# Exploring substitutions in a minibinder against an acyl carrier protein

The target is an acyl carrier protein from Candidatus Binatus sp.

Target sequence: MPTTSIENIIREFLLQLPSARKVRNLKPGDSLFHRGLLDSQAVIHTVAFCEETFGIEIRDEEVVPENFESVRALSRLIKRAQAR

Starting binder sequence: MESERERAERLVRRMRRLAELVKENPDATFEEIRREFEKEIAEEGPDPESRALFNAALSWTEFELEDLPDGNRESAARFIEALAERVERRARRR

Backbone model:
């Protein structure tokens, strides 16, 4: 279960967004875009948060919707970046 | 020899041109947009990082236009501009 703390950190960040005021249960597989938690503009802010918090560099080619679709997807991206 | 700042400025100009094209052509199909991205990629040259940047922007444009129920060209254009700003900020740090 090595992804649990990464997922929790991401989940907590997303729940602090104004868009999350009505969100009570955010599952790792939930679509962040269709639930309205994340929009295109917020993705860049999320990238900055992740880079600072986890001490990683997210490459431009990795800033694609697939990697920001859910908490789980973003956690997998972060783990890949940490392994570099 | 071109500096990293000069390269970043050119990339930013190309990205902003693409963002404007997406926003200003409401009837363009995704395939027509893809062709314009491919032109910019070809003119920029074989640099893998530049190609990856444009392909990411293209993937996001496809997502906004084809997958999201509320997606639209303005949102797609804004994302392309946000990627350009990221490139610009990195160039300014050094």
């Amino acid at each position: 279960m090595p992804t649990t703390s990464i997922e929790n950190i991401i989940r907590e960040f997303l729940l602090q967004l104004p868009s999350a005021r009505k969100v009570r249960n955010l599952k790792p597989g939930d679509s962040l875009f269709h639930r309205g938690l994340l929009d295109s503009q917020a993705v860049i802010h999320t990238v900055a948060f992740c880079e600072e918090t986890f001490g990683i560099e997210i490459r431009d080619e990795e800033v694609v919707p697939e990697n920001f679709e859910s908490v789980r997807a973003l956690s997998r991206l972060i783990k890949r970046a940490q392994a570099r | 020899m071109e500096s990293e700042r000069e390269r970043a400025e050119r990339l930013v100009r190309r990205m902003r041109r693409l963002a404007e094209l997406v926003k200003e052509n409401p009837d363009a199909t995704f395939e027509e947009i893809r062709r314009e991205f491919e032109k910019e990629i070809a003119e920029e040259g074989p640099d893998p990082e530049s190609r990856a940047l444009f392909n990411a922007a293209l993937s996001w444009t496809e997502f906004e236009l084809e997958d999201l129920p509320d997606g639209n060209r303005e949102s797609a254009a804004r994302f392309i501009e946000a990627l350009a700003e990221r490139v610009e900020r990195r160039a300014r740090r050094r």

All structures and binding outcomes here come from computer predictions of the complex, and none is measured.

## Round 1

What happens when the binder changes Leu68 to Phe, in a loop, and Arg86 to Tyr, in helix 4?

Prediction: Affinity is lower than for the starting design, which remains the running best. Leu68 rests against the target's Phe33, whereas Phe68 finds no lasting partner. Tyr86 meets the target's Val47 and Asp60 and hydrogen-bonds to Glu51 and the Ile58 backbone, but loses arginine's salt bridges to Glu51 and Asp60. Either substitution could be responsible.

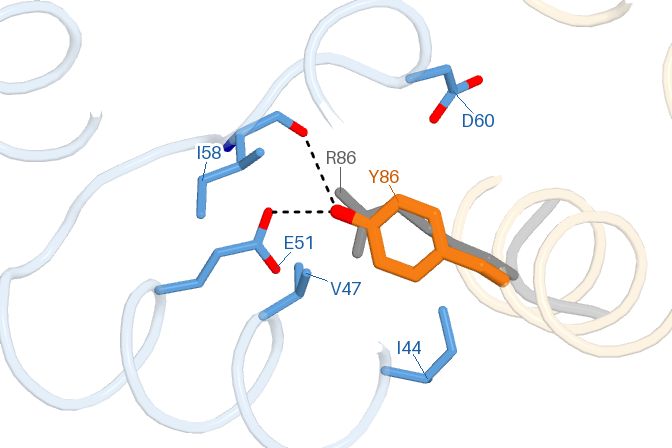
Arg86 to Tyr near the target's Glu51, Ile58 and Asp60, with the old side chain gray, the new one orange and target residues blue. These views use one predicted model apiece and draw its polar contacts as dashes; some don't hold up in repeat predictions, and the text doesn't count them.

## Round 2

How does the binder respond to Trp60 to Phe, in helix 3?

Prediction: Binding is essentially unchanged, and the starting design stays. Like tryptophan, phenylalanine lies against the target's Phe33, Ser40, Val43, Val64 and Pro65. It also reaches the target's Val63, which the binder's Leu83 stops touching. The smaller ring seems sufficient for this mostly nonpolar patch.

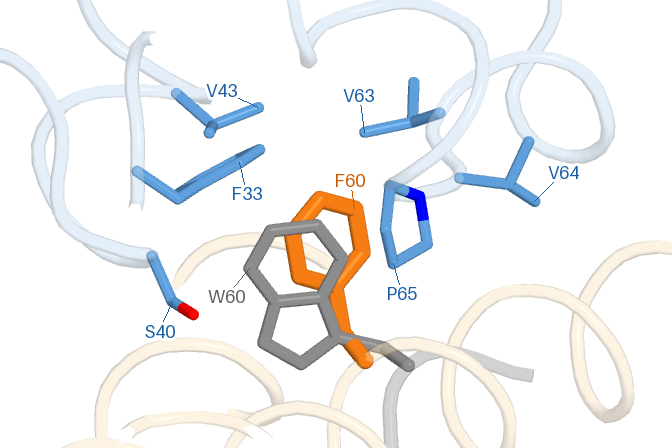
Trp60 to Phe among the target's Phe33, Val43, Val63, Val64 and Pro65.

## Round 3

What is the effect of Ala52 to Gly in the binder's helix 3?

Prediction: The variant is a better predicted binder and becomes the running best. Alanine's methyl group sits against the target's Glu61, while glycine only grazes it. Removing the methyl may let the helix settle more comfortably beside this acidic residue, though the contacts alone do not explain the gain.

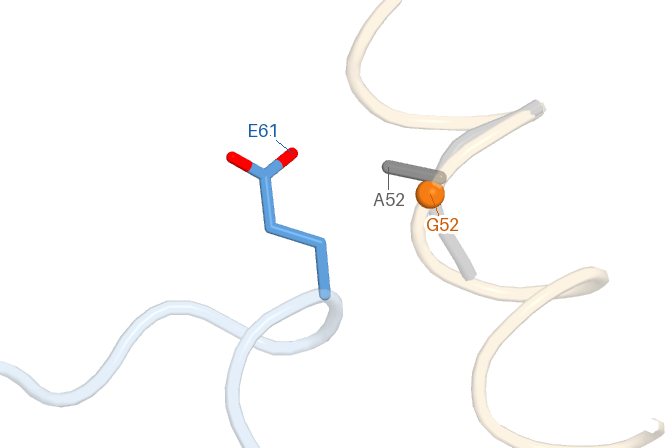
Ala52 to Gly beside the target's Glu61.

## Round 4

With Gly52 in place, how does the binder fare with Arg86 to Tyr alone?

Prediction: The substitution is predicted to weaken binding and is dropped. Tyrosine leans on the target's Ile44 and Val47 and hydrogen-bonds to Glu51, but the salt bridges to Glu51 and Asp60 disappear, as does the bond to the Ile58 backbone. A neutral ring appears to be a poor exchange for a positive charge between acidic side chains.

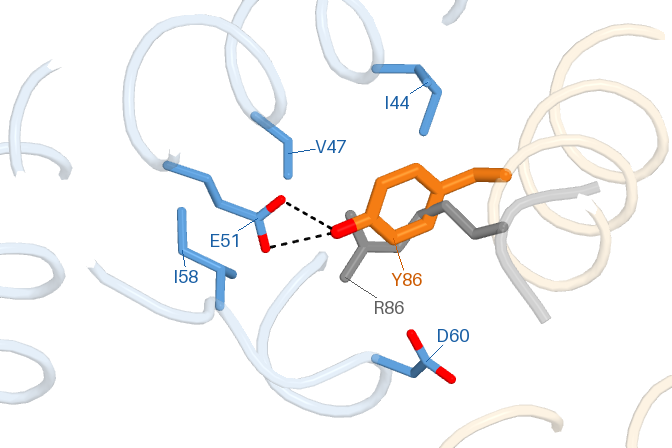
Arg86 to Tyr near the target's Ile44, Val47, Glu51, Ile58 and Asp60.

## Round 5

What follows from pairing Trp60 to Tyr in the binder's helix 3 with Ala82 to Ser in helix 4?

Prediction: Predicted affinity is lower, so neither is kept. In the running best, Trp60 touches the target's Val63 and Val64 and hydrogen-bonds to the Val63 backbone. Tyrosine gives these up and bonds to the Ser40 backbone instead. Ser82 meets the target's Ile44 as alanine does. Both substitutions bring a hydroxyl to largely nonpolar surroundings, and their effects cannot be separated.

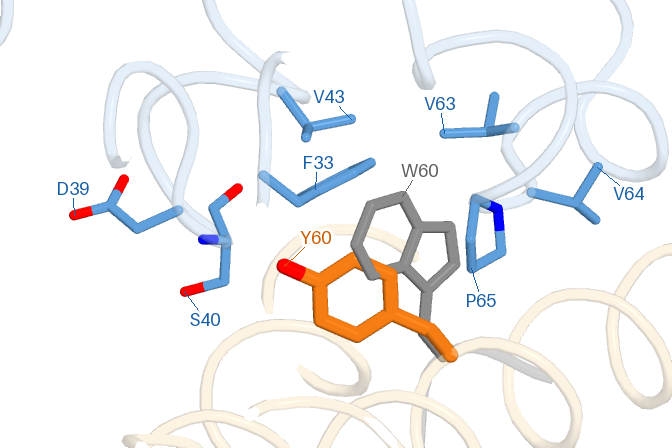
Trp60 to Tyr among the target's Phe33, Ser40, Val43, Val63 and Pro65.

## Round 6

What about Trp60 to Phe together with Glu64 to Tyr, both in the binder's helix 3?

Prediction: The pair is predicted to strengthen binding, and the running best now carries Gly52, Phe60 and Tyr64. Phe60 covers the target's Phe33, Val43, Val63, Val64 and Pro65, without tryptophan's backbone hydrogen bond. Tyr64 lies against the target's Ser40, to which glutamate hydrogen-bonds in the earlier design. The binder's Ala56 also gains contact with Val63, while Leu83 loses it.

Tyrosine may help by offering a broad surface and removing a negative charge near the target's Asp39. The neutral result for Phe60 in round 2 fits that reading, but that design lacks Gly52 and Tyr64 is never tested alone, so the credit belongs to the pair.

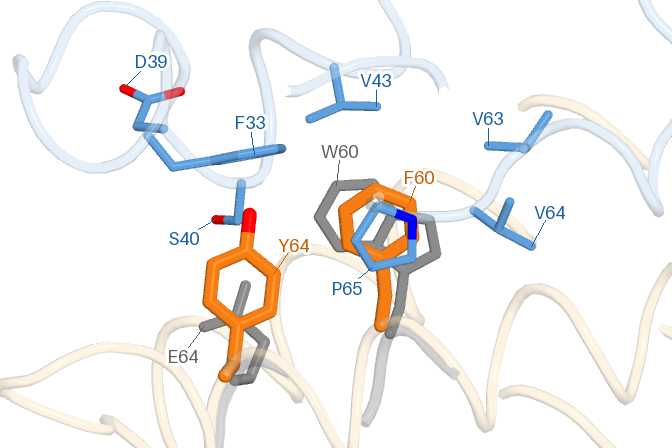
Trp60 to Phe and Glu64 to Tyr near the target's Phe33, Asp39, Ser40, Val43 and Val63.

## Round 7

Does Phe54 to Leu, in the binder's helix 3, alter binding?

Prediction: This is a much poorer predicted binder and is set aside. Neither side chain makes lasting contact with the target, although the binder's Ala56 loses touch with the target's Val63. Phe54 may support the binder's own fold and so position helix 3, but the interface contacts cannot establish this.

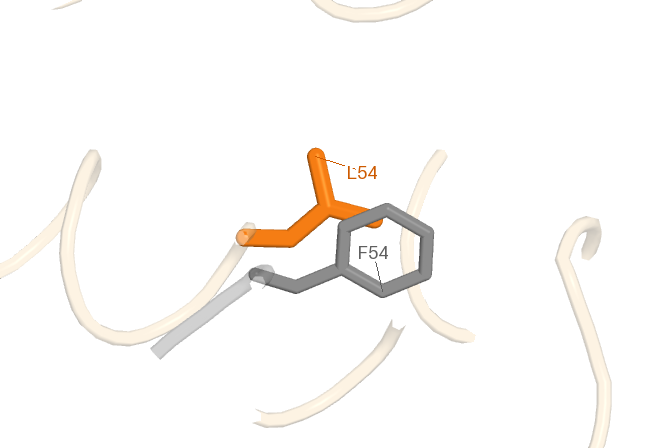
Phe54 to Leu, with no target residue close enough to be drawn.

## Round 8

What does Ala82 to Leu do in the binder's helix 4?

Prediction: Affinity falls, and Ala82 stays. Alanine touches only the target's Ile44, while leucine extends to Ser40 and Gln41. The binder also gains a hydrogen bond from Tyr64 to Ser40, a contact from Arg78 to Ser40, and a salt bridge from Arg90 to the target's Glu57. These additions do not account for the decline; the bulkier side chain may disturb how the helix sits.

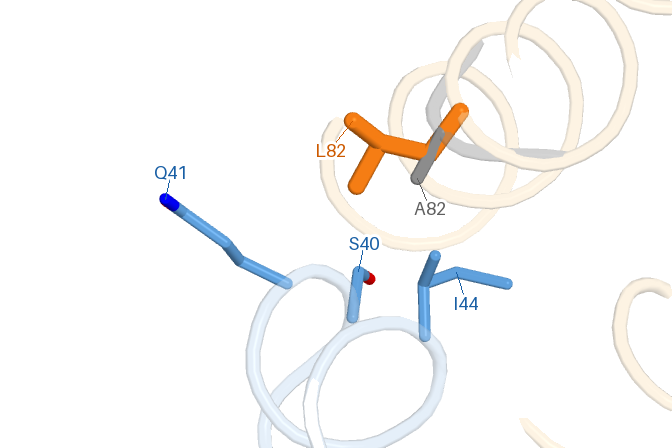
Ala82 to Leu beside the target's Ser40, Gln41 and Ile44.

## Round 9

How does Ala82 to Leu perform alongside Arg90 to Lys, also in the binder's helix 4?

Prediction: Binding is predicted to be weaker than for the running best, and both are discarded. Leu82 again spreads over the target's Ser40, Gln41 and Ile44. Lys90 preserves the salt bridge to the target's Asp60 and adds another to Glu57, while the binder's Ala56 shifts from Val63 to Glu61. Since Leu82 is unfavorable alone, the result says little against lysine.

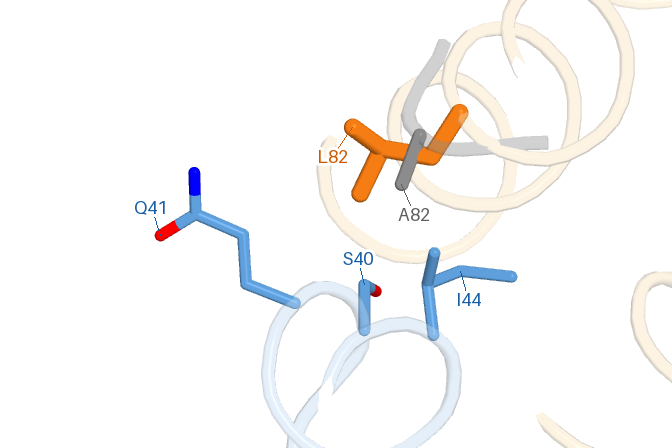
Ala82 to Leu next to the target's Ser40, Gln41 and Ile44.

## Round 10

What comes of combining Ser75 to Asp with Arg86 to Tyr in the binder's helix 4?

Prediction: Predicted affinity is far lower, leaving the running best unchanged. Position 75 only brushes the target's Ser40, whether it holds serine or aspartate. Tyr86 touches the target's Ile44 and Val47 and hydrogen-bonds to Glu51, but forfeits the salt bridges and the Ile58 backbone bond. That loss is a plausible cause, though aspartate's share is unknown.

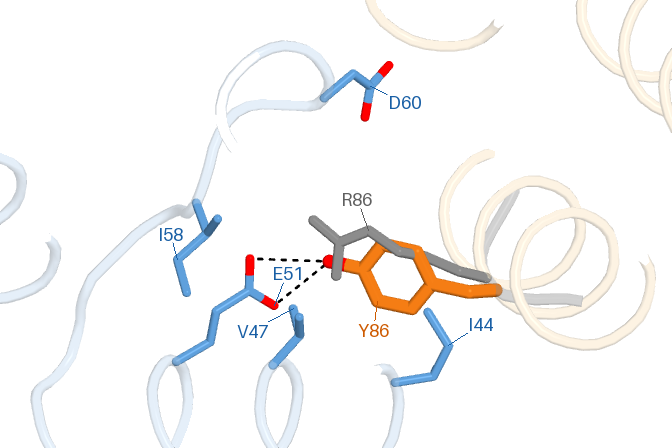
Arg86 to Tyr with the target's Ile44, Val47, Glu51, Ile58 and Asp60.

## Round 11

What does Arg86 to Tyr do by itself, now that the binder has Phe60 and Tyr64?

Prediction: It is predicted to weaken binding greatly and is not retained. Arginine lies along the target's Ile44 while forming salt bridges with Glu51 and Asp60 and bonding to the Ile58 backbone. Tyrosine keeps only the Ile44 contact, and the binder's Ala82 loses its own contact with that residue. Arginine's long, charged side chain appears to anchor this part of helix 4.

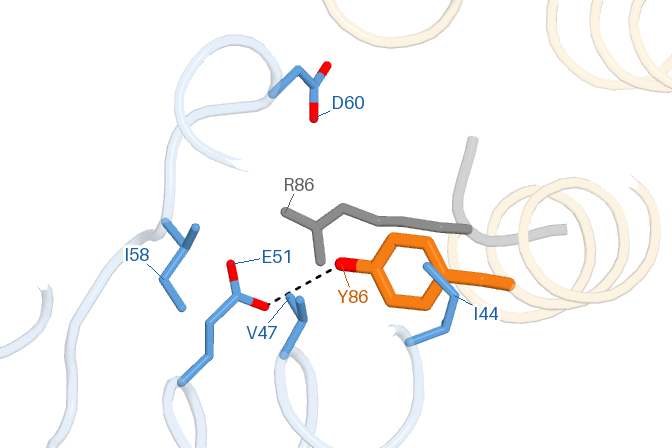
Arg86 to Tyr beside the target's Ile44, Glu51, Ile58 and Asp60.

## Round 12

What if the binder takes Arg86 to Tyr and Arg90 to Lys together?

Prediction: The result is a far poorer predicted binder, so both arginines stay. Tyr86 meets the target's Ile44, Val47 and Glu51, and Lys90 pairs with Glu57 in place of Asp60. Neither position now forms a salt bridge with the target's Asp60. Tyr86 alone causes a large drop, so lysine need not be at fault.

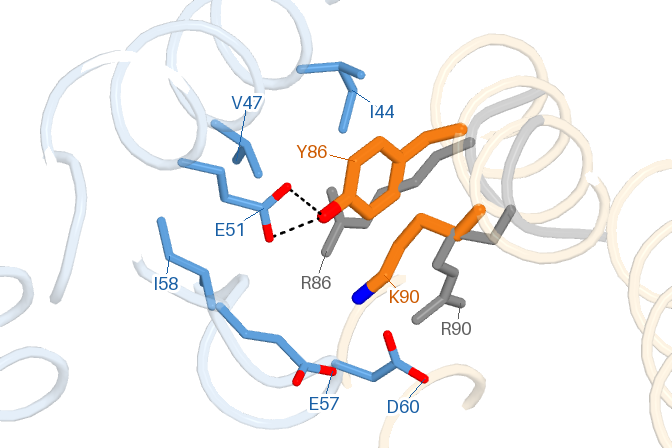
Arg86 to Tyr and Arg90 to Lys near the target's Glu51, Glu57, Ile58 and Asp60.

## Round 13

How is binding affected by Leu83 to Val, in the binder's helix 4?

Prediction: Affinity drops sharply, and leucine is retained. Both side chains make only glancing contact with the target's Ile44, though the binder's Ala56 loses the target's Val63. Direct contacts explain little here. Valine branches right beside the backbone, a shape that helices tend to disfavor, and it may unsettle the binder's internal packing.

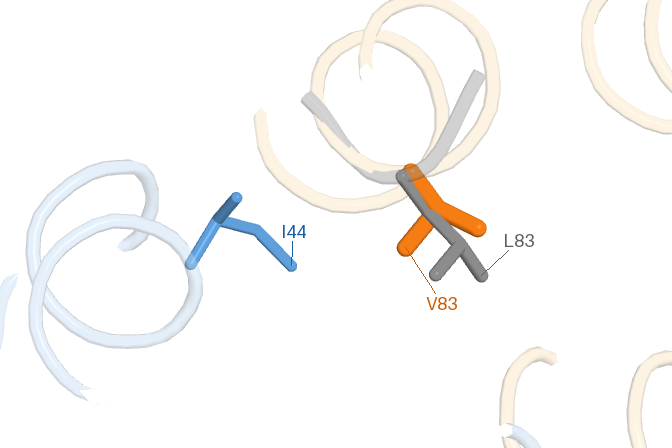
Leu83 to Val near the target's Ile44.

## Round 14

What is the outcome of Phe60 to His in the binder's helix 3?

Prediction: Histidine lowers predicted affinity, and Phe60 remains. The new ring hydrogen-bonds to the target's Val63 backbone and still touches Val63, Val64 and Pro65, but no longer reaches Phe33 or Val43. The binder's Pro69 also parts from the target's His34. Covering this nonpolar patch seems to matter more than gaining a hydrogen bond.

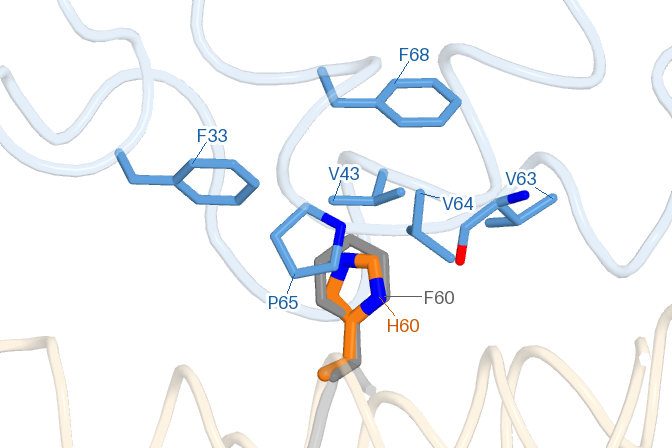
Phe60 to His among the target's Phe33, Val43, Val63, Val64 and Pro65.

## Round 15

How does Ile41 to Arg, in the binder's helix 2, combine with Arg86 to Tyr?

Prediction: Together they are predicted to weaken binding markedly, and neither is adopted. Neither residue at binder position 41 engages the target. Tyr86 again trades arginine's salt bridges and backbone bond for contact with the target's Val47 and a hydrogen bond to Glu51, and the binder's Pro69 loses His34. An arginine added away from the interface does not appear to replace the one removed.

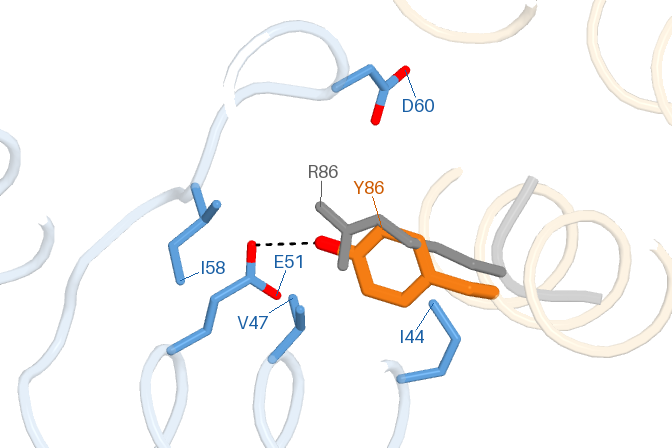
Arg86 to Tyr near the target's Val47, Glu51, Ile58 and Asp60.

## Round 16

What results from Glu24 to Asn, in the binder's helix 1, along with Arg86 to Tyr?

Prediction: Predicted affinity is much lower, and the running best stands. Position 24 has no stable contact with the target before or after. Tyr86 touches the target's Ile44 and hydrogen-bonds to Glu51, without the salt bridges. The binder's Glu49 also comes close to the target's Asp60, where like charges may repel. No separate effect can be assigned to Asn24.

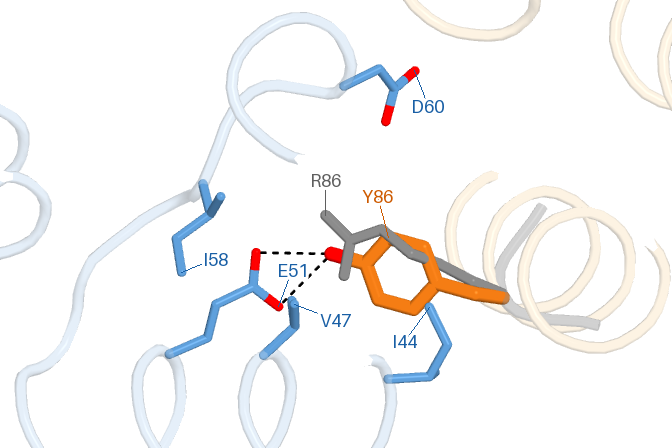
Arg86 to Tyr alongside the target's Ile44, Glu51, Ile58 and Asp60.

## Round 17

How does the binder fare with Leu83 to Gln in helix 4?

Prediction: It is a poorer predicted binder, and the substitution is dropped. Glutamine makes fuller contact with the target's Ile44 than leucine does, while the binder's Ala56 moves from the target's Val63 to Glu61. The decline is smaller than with valine, perhaps because glutamine suits a helix yet is too polar to fill leucine's role.

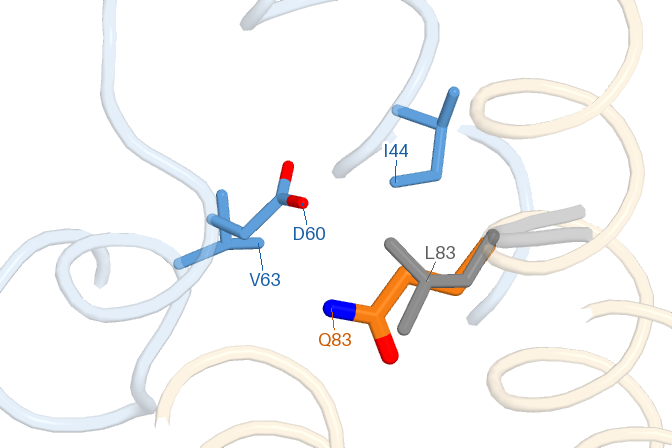
Leu83 to Gln near the target's Ile44, Asp60 and Val63.

## Round 18

What does Leu83 to Ile do at the same binder position?

Prediction: Binding is predicted to be far weaker, so Leu83 stays. Isoleucine, like leucine, only skims the target's Ile44. New bonds from the binder's Tyr64 to the Ser40 backbone and from Arg90 to Glu57 do not explain the loss. Isoleucine matches leucine in size but branches as valine does, which suggests that shape matters here.

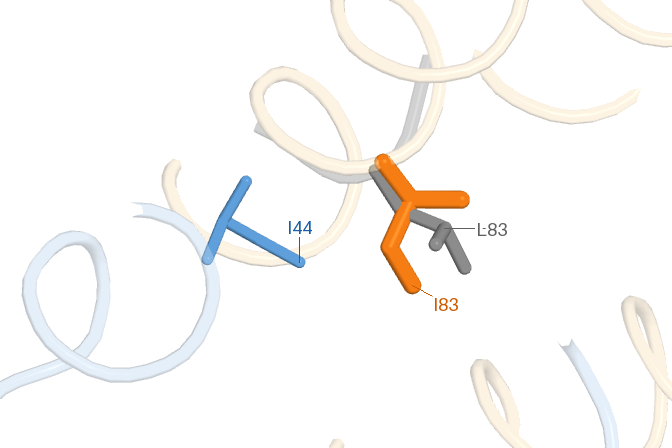
Leu83 to Ile beside the target's Ile44.

## Round 19

What happens with Phe79 to Lys in the binder's helix 4?

Prediction: This variant is a much poorer predicted binder and is not kept. Phenylalanine rests on the target's Ser40, Val43 and Ile44. With lysine, the binder cannot be placed reliably on the target, so its new contacts are uncertain. A flexible, charged side chain probably cannot replace the ring on this largely nonpolar surface.

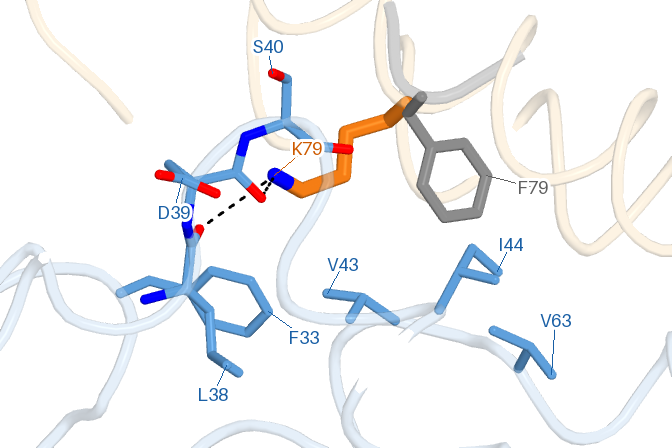
Phe79 to Lys near the target's Ser40, Val43, Ile44 and Val63.

## The overall best design

The best design comes from round 6 and carries Ala52 to Gly, Trp60 to Phe and Glu64 to Tyr. It is a far better predicted binder than the starting design, and its interface is modelled with confidence.

Final binder sequence: MESERERAERLVRRMRRLAELVKENPDATFEEIRREFEKEIAEEGPDPESRGLFNAALSFTEFYLEDLPDGNRESAARFIEALAERVERRARRR

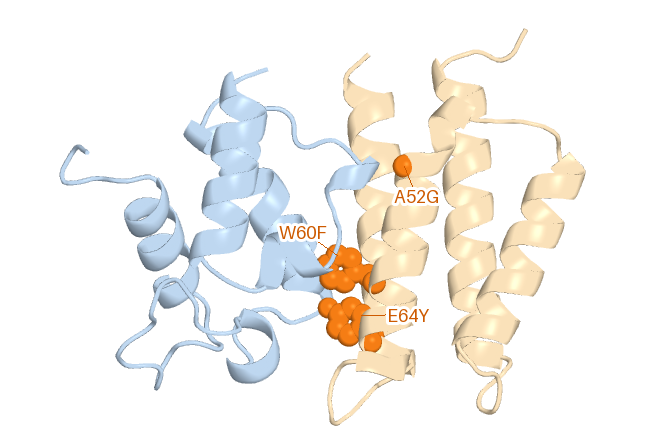
The final complex, with the target pale blue, the binder pale orange and the side chains that differ from the start shown as orange spheres.

## What this target wants from a binder

The predictions favor aromatic side chains over the target's nonpolar surface. The binder's Phe60 covers Phe33, Val43, Val63, Val64 and Pro65, and tryptophan does about as well there in the starting design. Binder Phe79 covers Ser40, Val43 and Ile44, while Tyr64, favored together with Phe60, lies against Ser40. The binder's Phe63 and Leu68 add further contact with the target's Phe33.

At the target's acidic patch, the predictions favor positive charge. The binder's Arg86 bridges Glu51 and Asp60 and bonds to the Ile58 backbone, with Arg90 also pairing with Asp60. Elsewhere in the binder, they favor small residues at positions 52 and 82, glycine and alanine respectively, and keeping Phe54 and Leu83 despite their having little or no direct contact.

The predictions argue against tyrosine at binder position 86, histidine at 60, lysine at 79, leucine at 54 or 82, and glutamine or especially valine or isoleucine at 83. Extra contacts alone are no assurance of higher predicted affinity.